Student: What is the starting design, and how does it sit on the target?

The target is an arsenic metallochaperone ArsD family protein from Carnobacterium divergens, possibly a single domain: MINIVYYIHEDDRVIEESINFLAFQTINNSDYQKNYTILKNEKFKTSIKYINLKNIDVINKNIKELIKKEKNCLPMVTINDNLFCKKRILTIKELSKLLDIGFNIQEQEDF

The binder is a nanobody, numbered sequentially along its chain: DVQLQASGGGSVQAGGSLRLSCVASQNISGMLLVGWYRQVPGSQRERVALILFGIIRYAGSVEGRFTISRDNAKNSIYLQMNNLKPEDSAVYYCRAANYGDYWGQGTQVTVSS

This is the structural model for those sequences.
């Protein structure tokens, strides 16, 4: 199972408006993930954790310590609980490679 | 670099139809995102229709009236626009993205009431 977690500052509108975030939201969908399991015989999960002053104590200890140590470390991405990157989210291409995805509708219609 | 050439715009009466085409200078089968955006002067460019990771999404204002498709053999992206309304008047831009992010030059659509 591939577990992808985004840690994003609660009010980060730049990230939320980005094409890379749209790509993540596209796969952050239960029907998409069910179809992925059928087609790939593999599972993945996604979650977005919005960070604010009220919930910083509830998050993973290692992430909490990184936030305390470096003020501008968000956004962060973990893959299977390992820090993959900080100060950015995954790109469209990184998501494609990680999950081996890139299907388009045209290929399904070219019988 | 990939170059995108948009065409098919024009003037049409409300209720009419247009088909936009976007031809790429290179093979687009590896593009993870293809789509159409539109812009009215003085406004931000808005998403109209996208194919991303094989999933088609439409803006709510065009759903049921517009159809996006792509033909990898012709390196082309299409937007079929039916039942056009005056509020659909805009410059329409095609987009294709993977590592790079490429935009067409735009094609004007004008819908008269």
């Amino acid at each position: 199972m591939i577990n992808i977690v985004y840690y994003i500052h609660e009010d980060d509108r730049v990230i939320e408006e980005s094409i890379n975030f749209l790509a993540f939201q596209t796969i952050n969908n239960s029907d998409y993930q069910k179809n992925y399991t059928i087609l790939k015989n593999e599972k993945f999960k996604t979650s977005i954790k919005y960070i604010n002053l009220k919930n910083i104590d509830v998050i993973n200890k290692n992430i909490k310590e990184l936030i305390k140590k470096e003020k501008n470390c968000l956004p962060m991405v973990t893959i299977n609980d390992n820090l993959f990157c900080k100060k950015r989210i995954l790109t469209i291409k990184e998501l494609s490679k990680l999950l081996d995805i890139g299907f388009n509708i045209q290929e399904q219609e070219d019988f | 670099d990939v170059q995108l050439q948009a065409s098919g715009g024009g003037s049409v009466q409300a209720g009419g139809s247009l088909r936009l085409s976007c031809v790429a200078s290179q093979n687009i089968s590896g593009m993870l995102l293809v789509g159409w955006y539109r812009q009215v002067p003085g406004s931000q460019r808005e998403r109209v229709a996208l194919i991303l990771f094989g999933i088609i999404r439409y803006a709510g204002s065009v759903e049921g009236r517009f159809t996006i498709s792509r033909d990898n053999a012709k390196n082309s992206i299409y937007l079929q626009m039916n039942n056009l309304k005056p509020e659909d008047s805009a410059v329409y831009y095609c987009r294709a993205a993977n590592y790079g992010d490429y935009w067409g030059q735009g094609t004007q659509v004008t819908v008269s009431s």

Tutor: It has no reliably predicted position on the target. All structures and binding outcomes here come from modelling, and none from measurement.

Student: What does the binder replacement p.Leu52Phe do in CDR2?

Tutor: It ranks worse, so the starting design remains the current lead. Neither version docks convincingly, leaving no contacts to explain the difference.

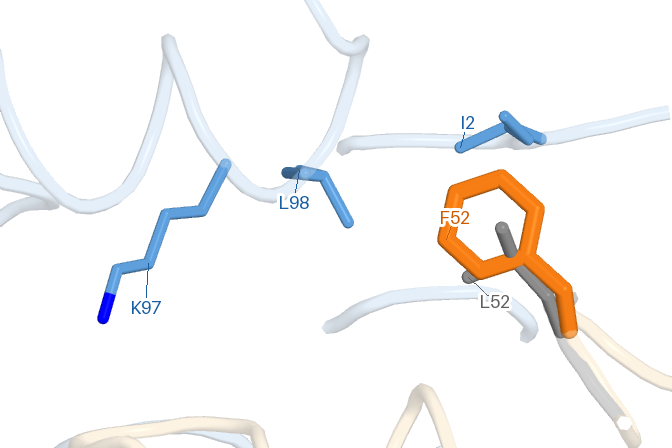
p.Leu52Phe near target Ile2, Lys97 and Leu98, with the old binder laid onto the new pose; old side chains are gray, new ones orange and target residues blue. Throughout, dashed lines are the polar contacts of just the one model drawn; only those that persist from model to model count as bonds in the text.

Student: What about p.Ile28Leu and p.Met31Leu in CDR1, with p.Ile55Glu in CDR2?

Tutor: The modelled interface improves, and this variant becomes the current lead. A definite pose appears. Binder Leu28 rests on target Ile105, while Leu31 lies against target Phe103, Asn104 and Ile105, making a backbone-to-backbone hydrogen bond with Phe103. Binder Glu55 meets target Thr26 and Tyr32. Leucine plausibly suits that largely hydrophobic target loop, but no replacement can be credited individually.

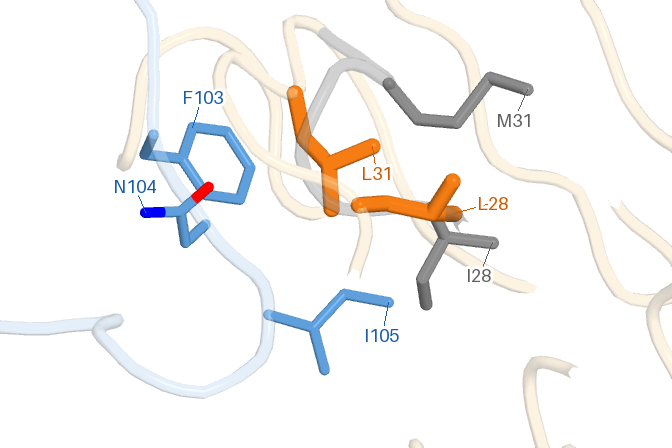
p.Met31Leu and p.Ile28Leu with target Phe103, Asn104 and Ile105.

Student: And p.Ser29Arg, p.Leu31Met and p.Leu52Arg together?

Tutor: That ranks far worse, and the pose becomes uncertain. Binder Ser29 only grazes the target, but Leu52 covers target Leu22 and Ala23, where a charged arginine may fit poorly. Undoing Leu31 could also contribute.

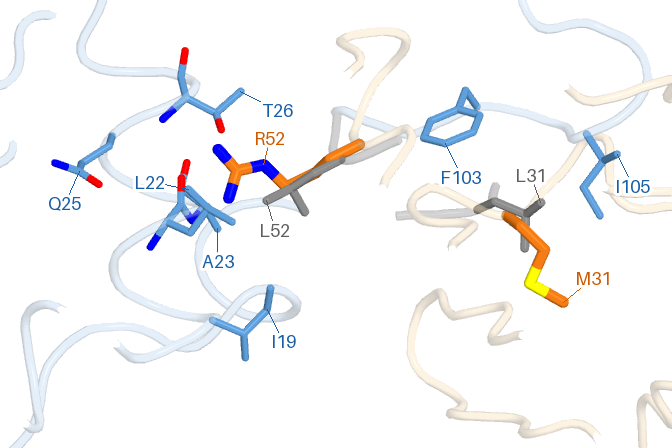
p.Leu52Arg and p.Leu31Met laid onto the earlier pose, near target Leu22, Ala23, Phe103 and Ile105.

Student: How does p.Asn27Ser in CDR1 fare with p.Glu55Phe?

Tutor: The modelled interface deteriorates sharply, with no dependable docking. Binder Asn27 merely brushes target Gln106, whereas Glu55 lies against Thr26 and Tyr32. A rigid ring may suit that partly polar spot less than glutamate, though the pair cannot be separated.

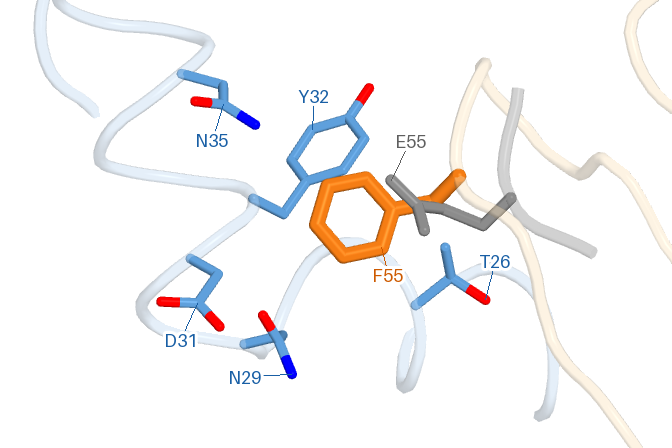
p.Glu55Phe near target Thr26, Asn29 and Tyr32.

Student: What happens with p.Leu31Lys alone?

Tutor: It ranks far worse and loses its settled position. Lysine brings a charge to where leucine nestles against target Phe103 and Ile105, which probably disfavors burial.

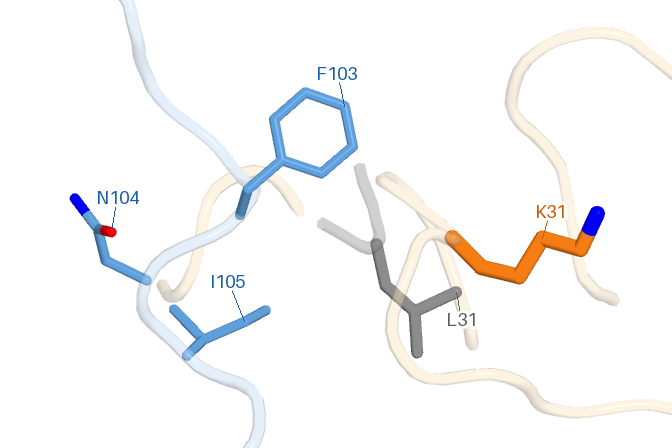
p.Leu31Lys with target Phe103, Asn104 and Ile105.

Student: What of p.Val34Ile in CDR1, with p.Leu50Pro and p.Ile51Gly in CDR2?

Tutor: The ranking is much worse, and the placement unreliable. In the current lead, binder Val34 and Ile51 both contact target Phe103, while Leu50 skims Ile19 and Leu22. Glycine removes a packing side chain, proline may distort the strand, and isoleucine adds bulk; any could be responsible.

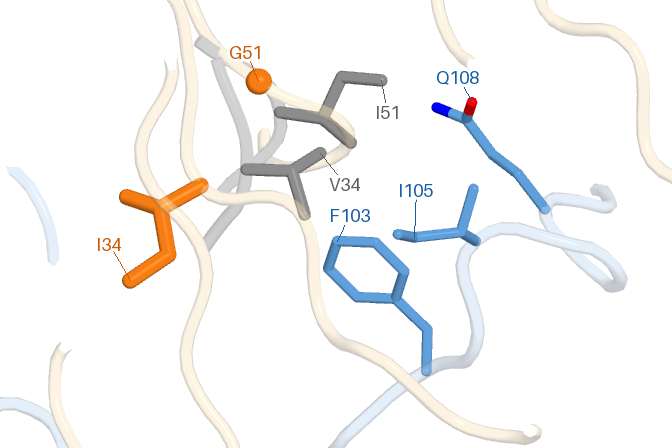
p.Val34Ile and p.Ile51Gly laid onto the earlier pose, near target Phe103 and Ile105.

Student: Suppose we combine p.Leu31His, p.Val34Leu and p.Glu55His?

Tutor: The modelled interface deteriorates greatly, leaving no clear pose. Binder positions 31 and 34 both face target Phe103 and Ile105, so a polar ring and a larger side chain may disturb the same patch. Glu55's fit against target Tyr32 is altered too, so the cause is unresolved.

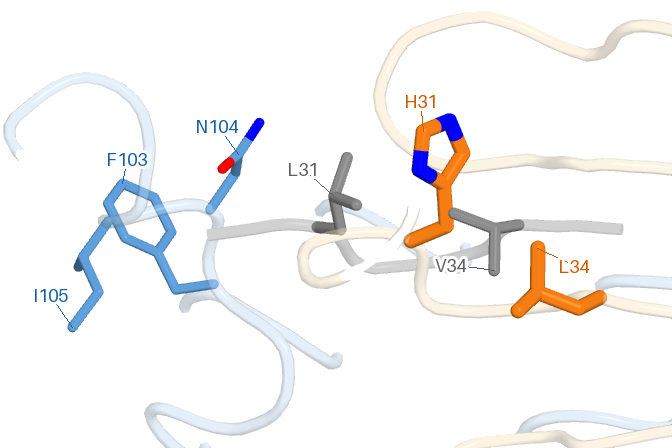
p.Leu31His and p.Val34Leu with target Phe103, Asn104 and Ile105.

Student: And p.Val34Pro by itself?

Tutor: This variant ranks far worse and cannot be placed reliably. Valine sits against target Phe103 and Ile105. Proline changes that shape and lacks a backbone NH, so it may upset both the packing and the binder's own strand.

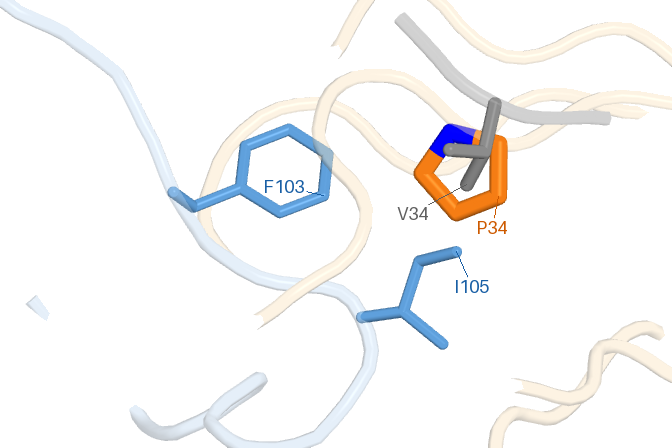
p.Val34Pro laid onto the earlier pose, beside target Phe103 and Ile105.

Student: What comes of p.Ser29Arg, p.Leu31Ile and p.Leu33Ile, all in CDR1?

Tutor: A much worse ranking, with docking in doubt. Binder Leu33 leans on target Ile19, and Leu31 on the Phe103 loop. Isoleucine is similarly hydrophobic but branches nearer the backbone, so shape may matter, although the added arginine confounds that reading.

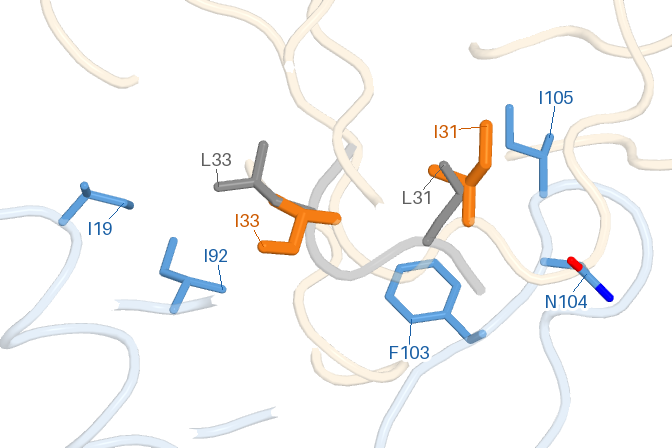
p.Leu31Ile and p.Leu33Ile laid onto the earlier pose, near target Ile19, Ile92, Phe103 and Ile105.

Student: How about p.Leu28Trp?

Tutor: The modelled interface deteriorates severely, and the pose is no longer trustworthy. Leucine contacts target Ile105, and the much larger indole probably cannot reproduce that fit.

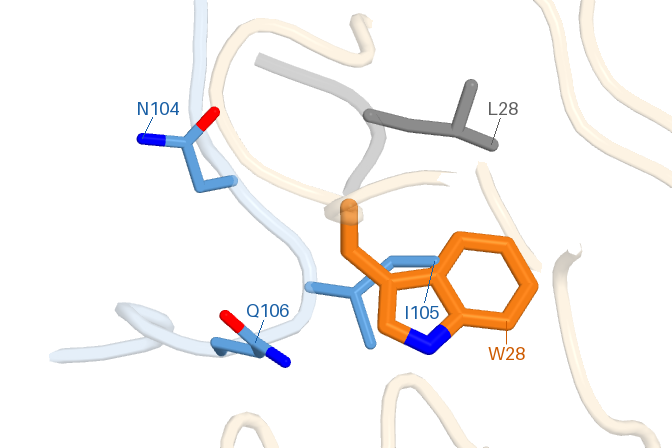
p.Leu28Trp laid onto the earlier pose, near target Asn104, Ile105 and Gln106.

Student: What about p.Asn27Ser, p.Leu28Gln and p.Ser29Gly?

Tutor: Together they rank far worse, with no settled arrangement. Of these binder residues, only Leu28 makes substantial contact. Polar glutamine may be a poor partner for target Ile105, while glycine could loosen the loop.

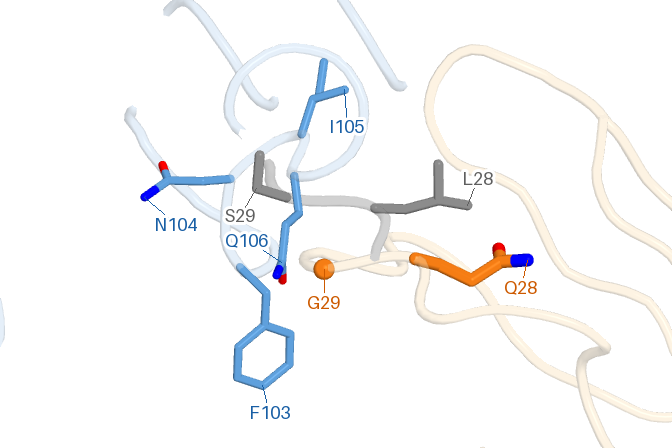
p.Leu28Gln and p.Ser29Gly near target Phe103, Asn104, Ile105 and Gln106.

Student: And p.Leu32Met in CDR1, with p.Phe53Val and p.Arg57Tyr in CDR2?

Tutor: The modelled interface deteriorates badly, and docking is uncertain. Binder Phe53 occupies a largely hydrophobic pocket of target Ala23, Ile27, Tyr32, Ile92, Leu95 and Ile101, which valine would probably underfill. However, binder Leu32, against target Ile92, Lys93 and Ser96, also changes, as does Arg57, against Leu22.

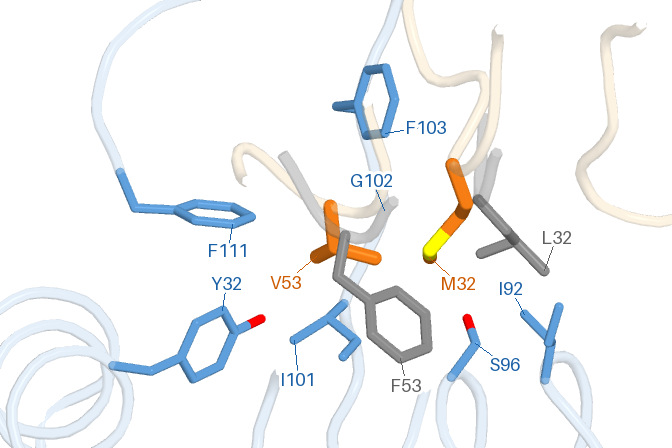
p.Phe53Val and p.Leu32Met laid onto the earlier pose, near target Tyr32, Ile92, Ser96 and Ile101.

Student: What does p.Leu31Phe do?

Tutor: It ranks far worse, again without a credible pose. Hydrophobicity alone evidently falls short beside target Phe103 and Ile105. Considering every variant here, the site seems to favor leucine's particular size and shape.

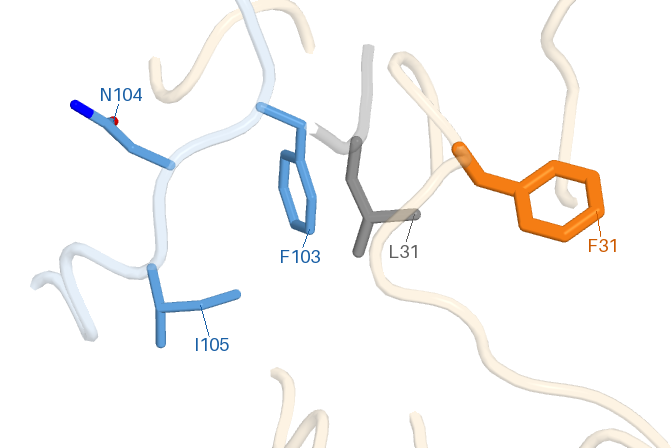
p.Leu31Phe with target Phe103, Asn104 and Ile105.

Student: What about p.Asn27Leu with p.Leu32Gln?

Tutor: The ranking is far worse, and the placement becomes doubtful. Binder Asn27 is peripheral, so the likelier cause is a polar amide replacing Leu32 against target Ile92, though this variant does not isolate it.

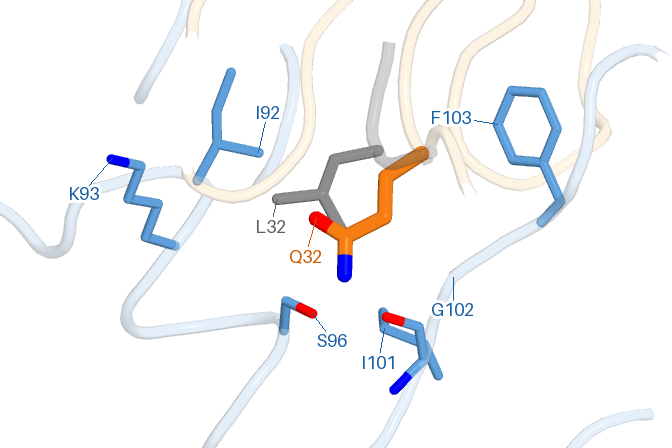
p.Leu32Gln laid onto the earlier pose, near target Ile92, Lys93 and Ser96.

Student: And p.Arg57Lys?

Tutor: The modelled interface improves, making this the current lead. Binder Arg57 lies against target Leu22, whereas lysine contacts Thr26, a helical turn along. The charge is unchanged, so the slimmer side chain may simply settle better.

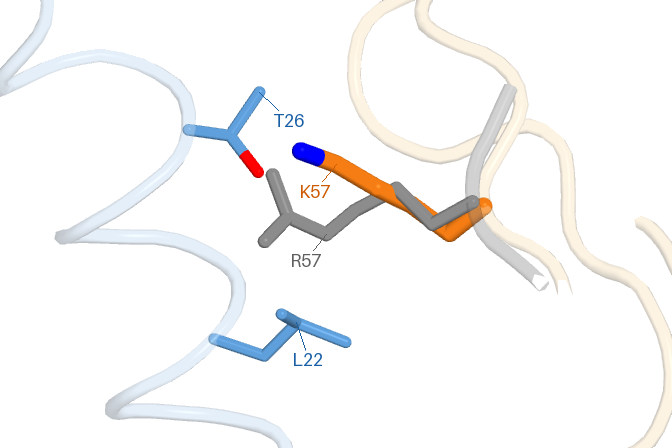
p.Arg57Lys with target Leu22 and Thr26.

Student: What happens in CDR3 with p.Ala97Gly and p.Tyr99Gln?

Tutor: The variant ranks better and takes over as the current lead. Binder Tyr99 hydrogen-bonds to target Lys93 through its own backbone. Gln99 instead uses its side chain to bond to the backbone of Ile92 and Lys93, and both it and binder Asn98 rest against Lys93. Position 97 makes no lasting contact either way, but glycine could help by changing the loop's flexibility.

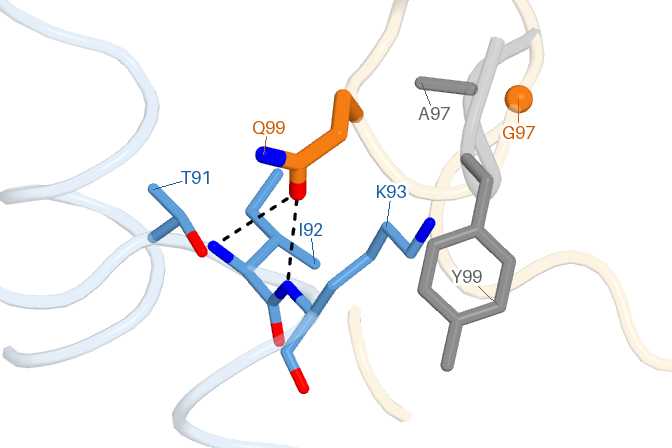
p.Tyr99Gln and p.Ala97Gly near target Thr91, Ile92 and Lys93, with the old binder laid onto the new pose.

Student: How do p.Gly30Asp in CDR1, p.Asn98Gly and p.Gln99Asp fare?

Tutor: The modelled interface improves, and all three are kept. Binder position 30 still makes no persistent contact. Gly98 only brushes target Ile19 and Ile92, and Asp99 loses glutamine's hydrogen bonds, just grazing Lys93.

Those losses do not explain the gain, but the pose also shifts. Binder Leu32 trades target Ser96 for Phe103, and Leu33 gains Leu22 and Ile92, while binder Arg47 and Leu52 leave Leu22. Better hydrophobic seating of CDR1 may be the reason.

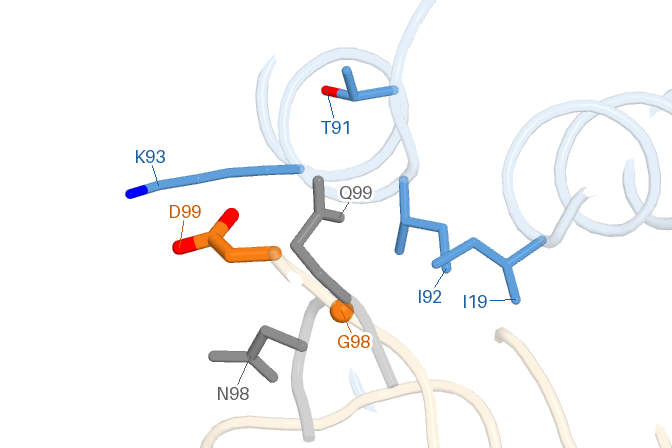
p.Gln99Asp and p.Asn98Gly near target Ile19, Thr91, Ile92 and Lys93.

Student: Which design is best overall?

Tutor: That last variant, which ranks far better than the start and has a confidently predicted interface. Relative to the start, it carries p.Ile28Leu, p.Gly30Asp, p.Met31Leu, p.Ile55Glu, p.Arg57Lys, p.Ala97Gly, p.Asn98Gly and p.Tyr99Asp.

Its sequence is: DVQLQASGGGSVQAGGSLRLSCVASQNLSDLLLVGWYRQVPGSQRERVALILFGEIKYAGSVEGRFTISRDNAKNSIYLQMNNLKPEDSAVYYCRAGGDGDYWGQGTQVTVSS

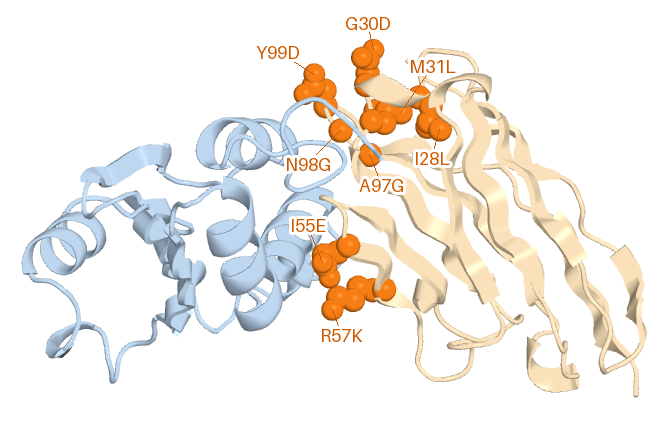
The whole final complex, with the target pale blue, the binder pale orange and side chains differing from the start as orange spheres.

Student: So what does this target want from a binder?

Tutor: The predictions favor hydrophobic side chains of well-matched shape. Binder Phe53 fills the pocket around target Ile27, Tyr32, Ile92, Leu95 and Ile101. Binder Leu32 and Leu33 cover target Ile19, Leu22, Ile92 and Phe103, and Leu52 meets Ala23.

Around that core, binder Gly54 pairs its backbone with target Phe103, Arg70 rests on Phe103, and Glu55 lies against Thr26 and Tyr32. Binder Arg95 hydrogen-bonds to the backbone of target Glu17, and Asp101 contacts Ile19. Lysine is preferred to arginine at binder position 57.

The predictions also favor keeping binder Leu28, Leu31 and Val34, although the evidence comes from before the pose shift. Avoid tryptophan at 28, lysine or phenylalanine at 31, and proline at 34. Shrinking Phe53 or making Leu32 or Leu52 polar also looks unfavorable, though only combined replacements support that.